A lone arginine stands out among the leucines, phenylalanines and other mostly uncharged residues of this helical binding site. It belongs to the target, a DNA binding HTH domain-containing protein from Acidobacteriota.

Target sequence: MKQRSADDGVPEDATGDLGDRLDQLVRHLVSQGVSLAQARRIFERQFILASLQLNQGNLSRSATSLGIHRNTLRTKVDALRIQSSEYRPSSKRNRSK

The starting design is a three-helix minibinder of 87 residues: SPPTATLEQLTAYVFEAAFIYPLVKRTGDPEGIRLLSRLLSLLEEGDGPPAAEVRRASRELRRWYRRVAAYLEEAEEEEEAARRRAA

In silico complex, binder last:
Amino acid sequence: MKQRSADDGVPEDATGDLGDRLDQLVRHLVSQGVSLAQARRIFERQFILASLQLNQGNLSRSATSLGIHRNTLRTKVDALRIQSSEYRPSSKRNRSK
Amino acid sequence: SPPTATLEQLTAYVFEAAFIYPLVKRTGDPEGIRLLSRLLSLLEEGDGPPAAEVRRASRELRRWYRRVAAYLEEAEEEEEAARRRAA
Repeated sequence: MKQRSADDGVPEDATGDLGDRLDQLVRHLVSQGVSLAQARRIFERQFILASLQLNQGNLSRSATSLGIHRNTLRTKVDALRIQSSEYRPSSKRNRSK
Repeated sequence: SPPTATLEQLTAYVFEAAFIYPLVKRTGDPEGIRLLSRLLSLLEEGDGPPAAEVRRASRELRRWYRRVAAYLEEAEEEEEAARRRAA
């Protein structure tokens, strides 16, 4: 039939409910003055992080997944201050008793 | 008093949730639904939820995302390899 917007307490439609809640949250951020530039920077960071995580920090594979050149990705990673080492095990440190 | 999440932090978490949502929808995984719902509930609190609670919920959701995304990537690679063997 049609979608009821009363998305409360119906487990089978839980993913649709989550989508509606997300849409409302985004609209709220816009109403609070979040600029397009801020939003773009935040989205870009999230896409880059997700791609790096999926590719274990490999920039070339990440760039391919993102549909951009490797040099472009490196520039974005540097500008966003993302440390590729965050996606590799780091055991050096934690000995500051 | 514990610090509350700033508007920029809330924005980042909302966009993180929006980025992860397609996988939750695609899989229908009950744990993903629960984790995303928990994060959204915190973000829907209008008085700036405690930053530490939001960060923890985000971390749990991201951990789920990485695990499931890696699983799906492996499954896709196995399907492609099987198609190459069948050809």

Every structure and binding outcome here is a computed prediction, not a measurement. Each variant is made from, and compared with, the best design so far, called the baseline. Mutations are always in the binder.

## Variant 1

S37 in helix 2 hydrogen-bonds to that arginine, target R21, while A82 in helix 3 has no steady target contact. What does S37→D + A82→G do?

Prediction: The pair is predicted to be neutral, and the baseline stays. D37 forms a salt bridge with target R21, but binder F19 and I33 lose target A50 and A14, respectively. Gains and losses may cancel.

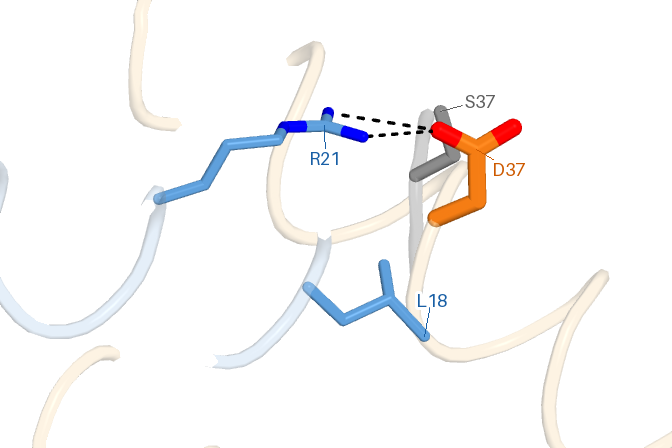
S37→D beside target L18 and R21, with the old side chain gray, the new one orange and target residues blue. In every panel, a dashed line is a polar contact in that particular model; the discussion ignores those that don't recur across predictions.

## Variant 2

A12 in helix 1 grazes target I42 and Q46, and R66 in helix 3 rests against target Q53. How does A12→I + R66→H fare?

Prediction: Predicted affinity is essentially unchanged, so neither mutation is kept. I12 packs against target I42 and Q46, and H66 shifts to target L54. Binder F15 loses target I42, suggesting that packing is merely redistributed.

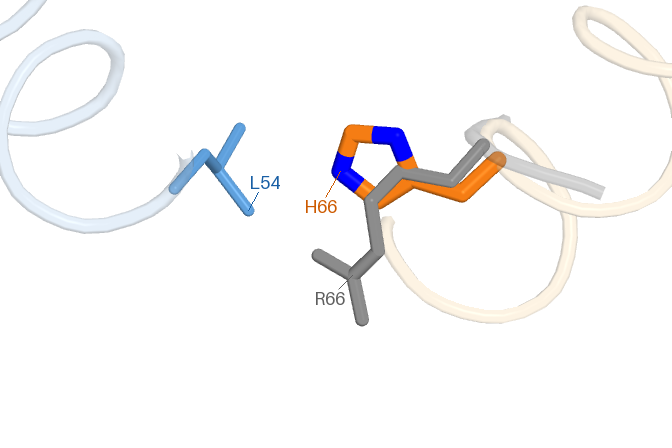
R66→H near target L54, with the old binder overlaid on the new pose.

## Variant 3

S58 in helix 3 makes no lasting contact with the target. What follows from S58→A?

Prediction: The predicted effect is neutral, and serine stays. Alanine suits a helix but does not engage the target either. Binder I33 loses target A14 and R66 loses target Q53, apparently at little cost.

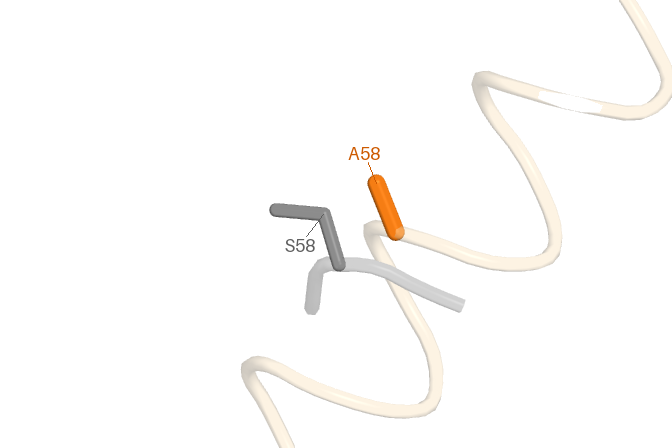
S58→A, with no target residue close enough to draw.

## Variant 4

E8 in helix 1 brushes target I42. What happens when E8→D shortens the side chain?

Prediction: The modelled interface holds level, and the baseline is retained. D8 hydrogen-bonds to target Q38, while binder I33 loses target A14. The new bond may add little because water competes for the same polar groups.

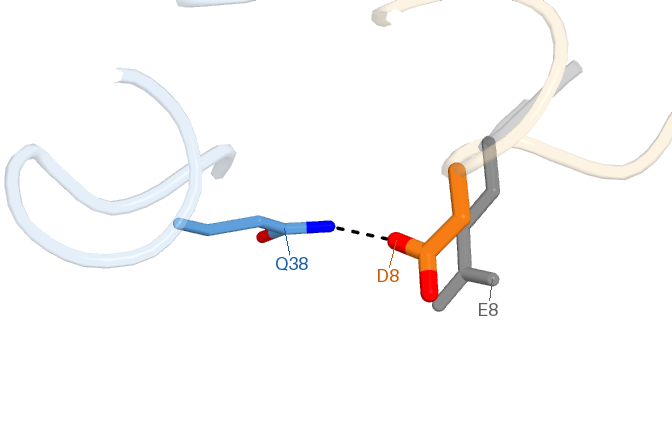
E8→D beside target Q38.

## Variant 5

L43 in helix 2 lies against target L25. What is the effect of L43→P?

Prediction: The mutation is predicted to be strongly deleterious and is dropped. No reliable bound arrangement emerges. Proline lacks the backbone NH that a helix uses for hydrogen bonding, so it probably distorts helix 2 as well as removing a hydrophobic contact.

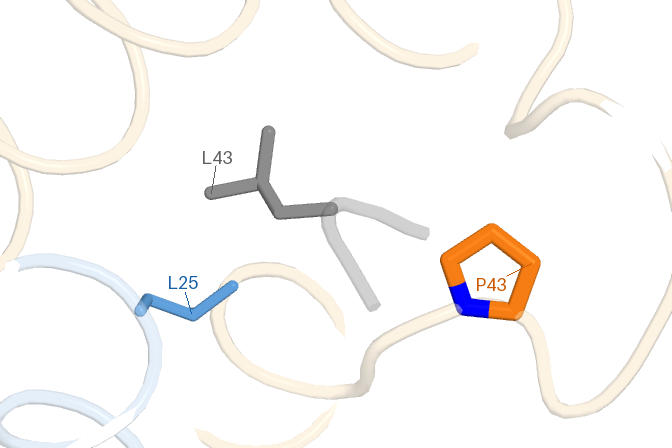
L43→P overlaid on the baseline pose, near target L25.

## Variant 6

In helix 1, F15 sits against target A39, I42 and F43. Y21 hydrogen-bonds to the backbone of target T15 and touches target T15, L18, G19 and L22. What comes of F15→P + Y21→F?

Prediction: Predicted affinity decreases sharply, and the pair is discarded. The binder cannot be placed with confidence. A mid-helix proline replacing an interface ring is the likelier cause, though the loss of the tyrosine hydroxyl is not tested separately.

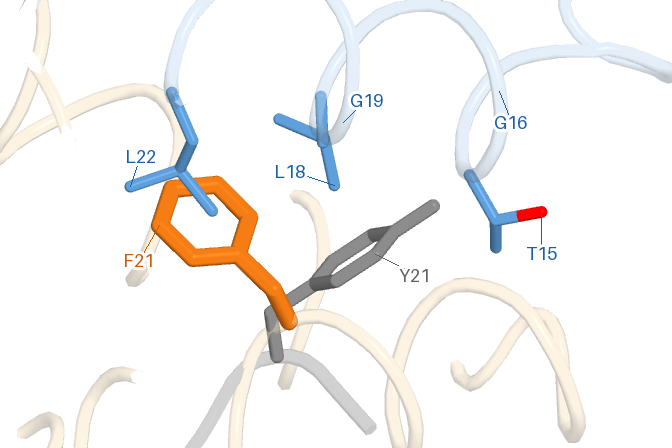
Y21→F overlaid on the baseline pose, among target T15, G16, L18, G19 and L22.

## Variant 7

Also in helix 1, A18 only just reaches target L22, and F19 contacts target F47 and A50. How does A18→M + F19→M compare?

Prediction: The modelled interface improves, and this becomes the baseline. M18 reaches target V26, M19 settles against target F43, Q46 and F47, and binder L40 gains target L25. Flexible, nonpolar methionines plausibly follow this largely hydrophobic surface more closely, although neither can be credited alone.

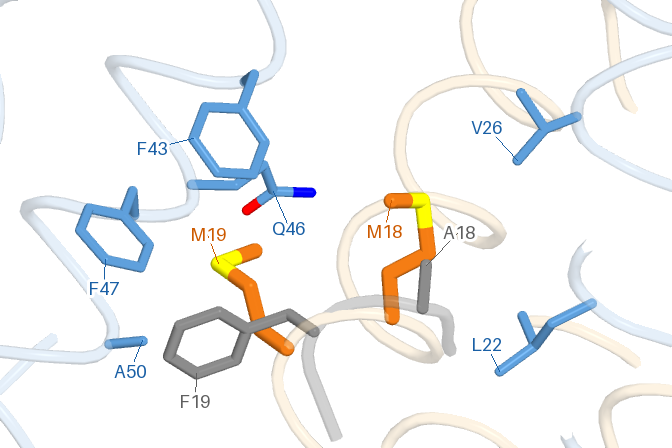
A18→M + F19→M with target L22, V26, F43, Q46, F47 and A50.

## Variant 8

E76 in helix 3 has no stable partner on the target. Does E76→D matter?

Prediction: It is expected to make no real difference and is not adopted. D76 keeps the negative charge and likewise makes no steady contact, so the target probably sees the same surface.

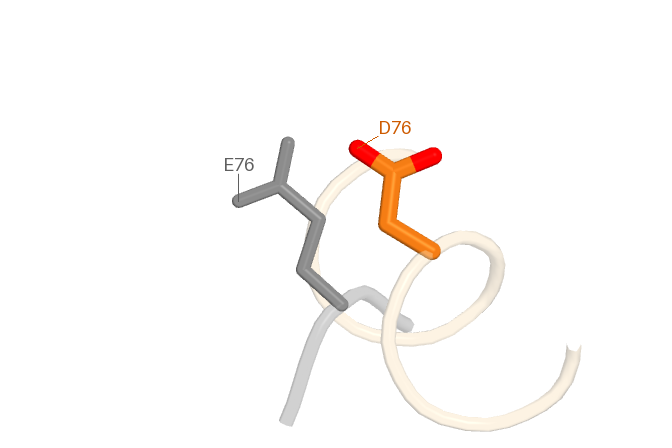
E76→D, with no target residue near enough to show.

## Variant 9

The ring of binder F15 meets target A39, I42 and F43. What does F15→D do?

Prediction: The predicted effect is strongly negative, so phenylalanine stays. The variant has no dependable bound pose. Aspartate probably fails because it removes the ring and brings a charge to a nonpolar patch, where shedding water is costly.

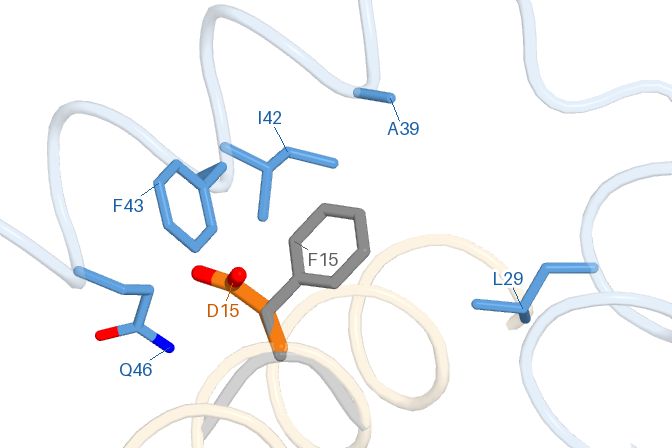
F15→D overlaid on the baseline pose, with target L29, A39, I42, F43 and Q46.

## Variant 10

Binder Y21 bonds to the backbone of target T15 and also lies along target L18, G19 and L22. L40 in helix 2 touches target L18, R21, L22 and L25. What about Y21→L + L40→K?

Prediction: The pair is expected to hurt badly and is set aside. No convincing complex forms in the model. Lysine would put a positive charge among leucines and beside target R21, a plausible cause, but losing the tyrosine may contribute.

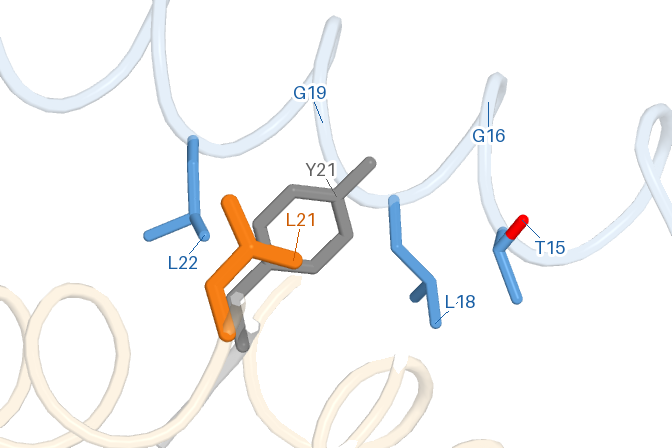
Y21→L overlaid on the baseline pose, near target T15, G16, L18, G19 and L22.

## Variant 11

Y65 in helix 3 leans on target L54. How does Y65→W fare?

Prediction: Predicted affinity increases, and W65 joins the baseline. Tryptophan spans target A50, Q53 and L54, while binder A12 trades a backbone hydrogen bond to target Q46 for packing. The larger ring likely helps by covering more of the target helix.

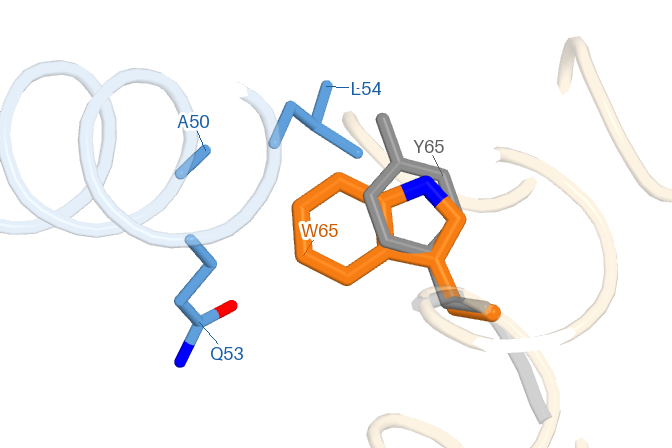
Y65→W with target A50, Q53 and L54.

## Variant 12

Binder F15 now touches target A39, I42, F43 and Q46, and L36 in helix 2 meets target L18. What results from F15→H + L36→F?

Prediction: The modelled interface deteriorates greatly, and the baseline stands. H15 retains only target F43, while F36 still meets target L18. Binder M18 gains target L22, but M19 loses target F43, and L40 loses target L22 and L25. Polar histidine probably suits the patch poorly, though the bulkier F36 could also disturb its neighbors.

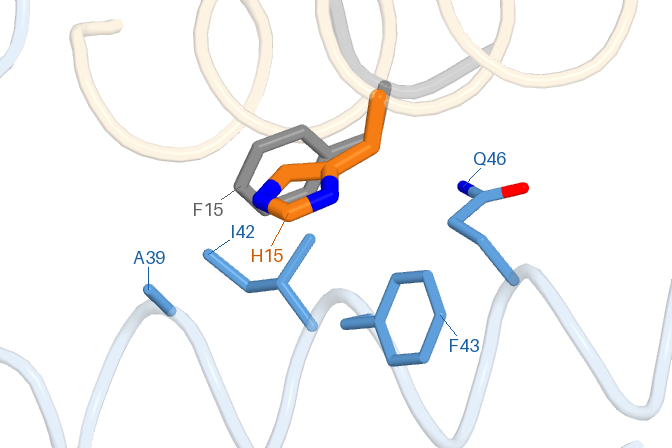
F15→H beside target A39, I42, F43 and Q46.

## Variant 13

V14 in helix 1 contacts target L25 and L29. Binder Y21 covers target T15, L18, G19 and L22 and bonds to the T15 backbone. Where does V14→Y + Y21→T lead?

Prediction: The combination is predicted to be neutral and is not carried forward. Y14 stretches across target L22, L25, V26 and L29, while T21 keeps only target L18 and L22. Binder M18 gains target F43 and K25 gains target L18, but L40 loses its leucine partners. Added packing at position 14 may offset the losses.

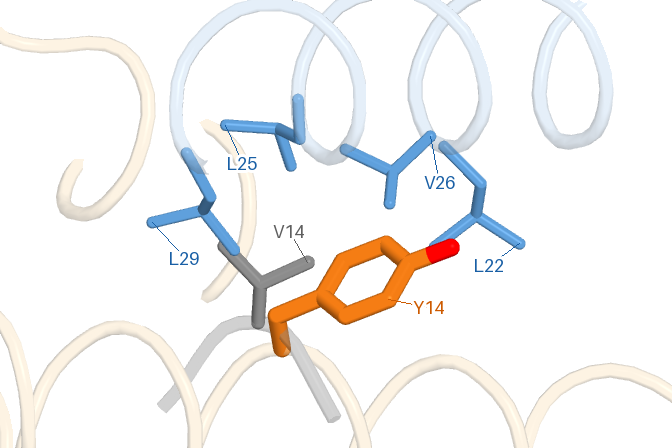
V14→Y among target L22, L25, V26 and L29.

## Variant 14

Binder Y21 still lies over target T15, L18, G19 and L22, and W65 over target A50, Q53 and L54. What is the effect of Y21→R + W65→Y?

Prediction: The predicted effect is negative, and neither mutation is kept. The binder's new arginine preserves the hydrogen bond to the target T15 backbone but packs only against target G19 and L22. Y65 reaches just target L54. Undoing the tryptophan gain could explain the decline, leaving the arginine's share uncertain.

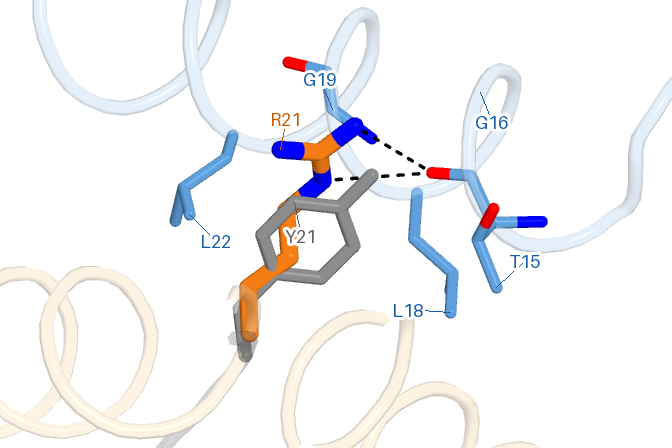
Y21→R with target T15, G16, L18, G19 and L22.

## Variant 15

Binder F15 nestles against target A39, I42, F43 and Q46, whereas S58 has no steady contact. How does F15→A + S58→A compare?

Prediction: Predicted affinity decreases, and the baseline remains. A15 touches only target F43, and A58 finds no partner. Since S58→A alone is neutral in an earlier baseline, the missing ring is the likely cause. The penalty is milder than with aspartate, perhaps because alanine is at least nonpolar.

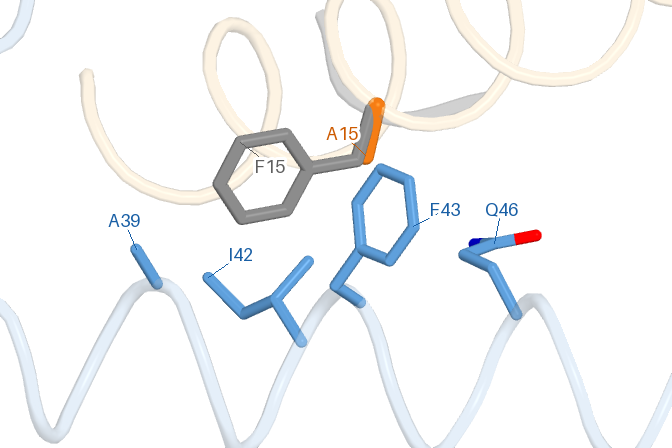
F15→A near target A39, I42, F43 and Q46.

## Variant 16

Binder S37 hydrogen-bonds to target R21, and E73 in helix 3 makes no regular target contact. What does S37→D + E73→R do?

Prediction: The pair is predicted to be beneficial and becomes the baseline. D37 forms a salt bridge with target R21 and keeps the backbone hydrogen bond, while R73 skims target L54. Target L22 also exchanges binder L40 for M18. The same salt bridge brings no net gain in variant 1, so the contacts do not fully explain this result.

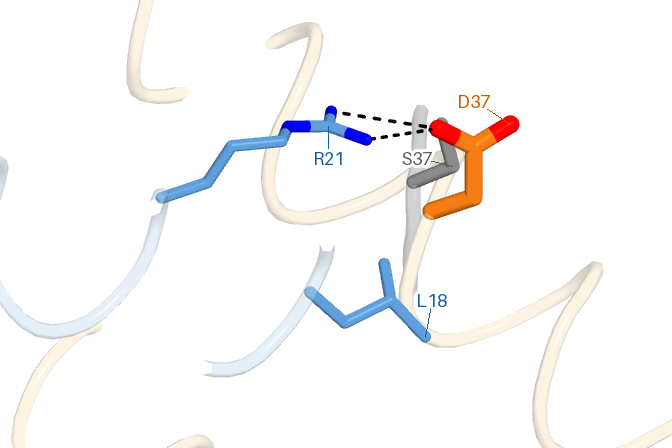
S37→D next to target L18 and R21.

## Variant 17

G28, in a binder loop, has no consistent target contact, and D37 pairs with target R21. What follows from G28→R + D37→S?

Prediction: The modelled interface is about as good as before, and the baseline is unchanged. R28 lightly brushes target V10, E12 and T15, and S37 hydrogen-bonds to target R21. Either serine serves about as well as aspartate, or R28 makes up the difference.

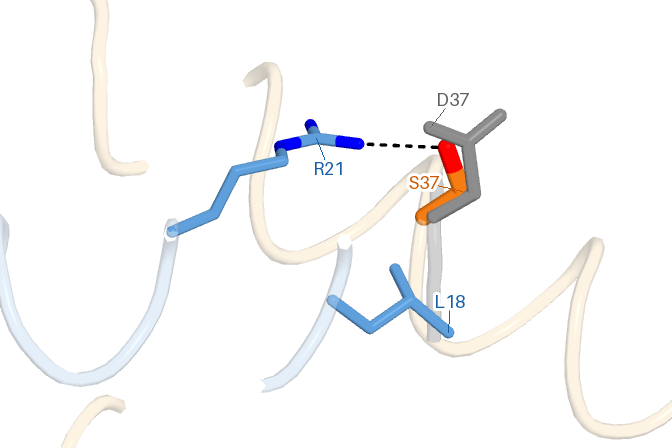
D37→S beside target L18 and R21.

## What the target wants

The best design is variant 16, which carries A18→M + F19→M + S37→D + Y65→W + E73→R. Its interface is modelled with confidence, and its predicted binding is far better than that of the starting design.

Final sequence: SPPTATLEQLTAYVFEAMMIYPLVKRTGDPEGIRLLDRLLSLLEEGDGPPAAEVRRASRELRRWWRRVAAYLREAEEEEEAARRRAA

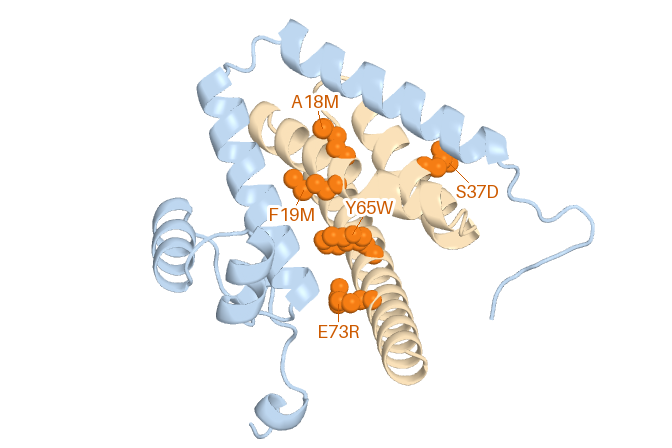
The final complex, with the target pale blue, the binder pale orange and side chains that differ from the start as orange spheres.

The predictions favor a broad hydrophobic face on binder helix 1. Its clearest requirement is F15, a large nonpolar ring against target A39, I42 and F43. Around it, L7, T11 and V14 supply further packing, and methionines at 18 and 19 are favored as a pair. Y21 offers both packing and a hydrogen bond to the target backbone, though threonine is tolerated there when tyrosine occupies position 14.

On helix 2, the predictions favor keeping L40 and L43 against the target's leucines, with polar partners for target R21 at binder positions 37, 41 and 44. Aspartate and serine both appear workable at 37. On helix 3, tryptophan is preferred to tyrosine at 65, where it ends up covering target A50 and L54. R73 is supported only together with D37.

The models argue against small, polar or charged side chains at 15, proline in the contacting helices, and probably a positive charge at 40. Conservative mutations away from the interface, as at 58 and 76, are expected to gain nothing.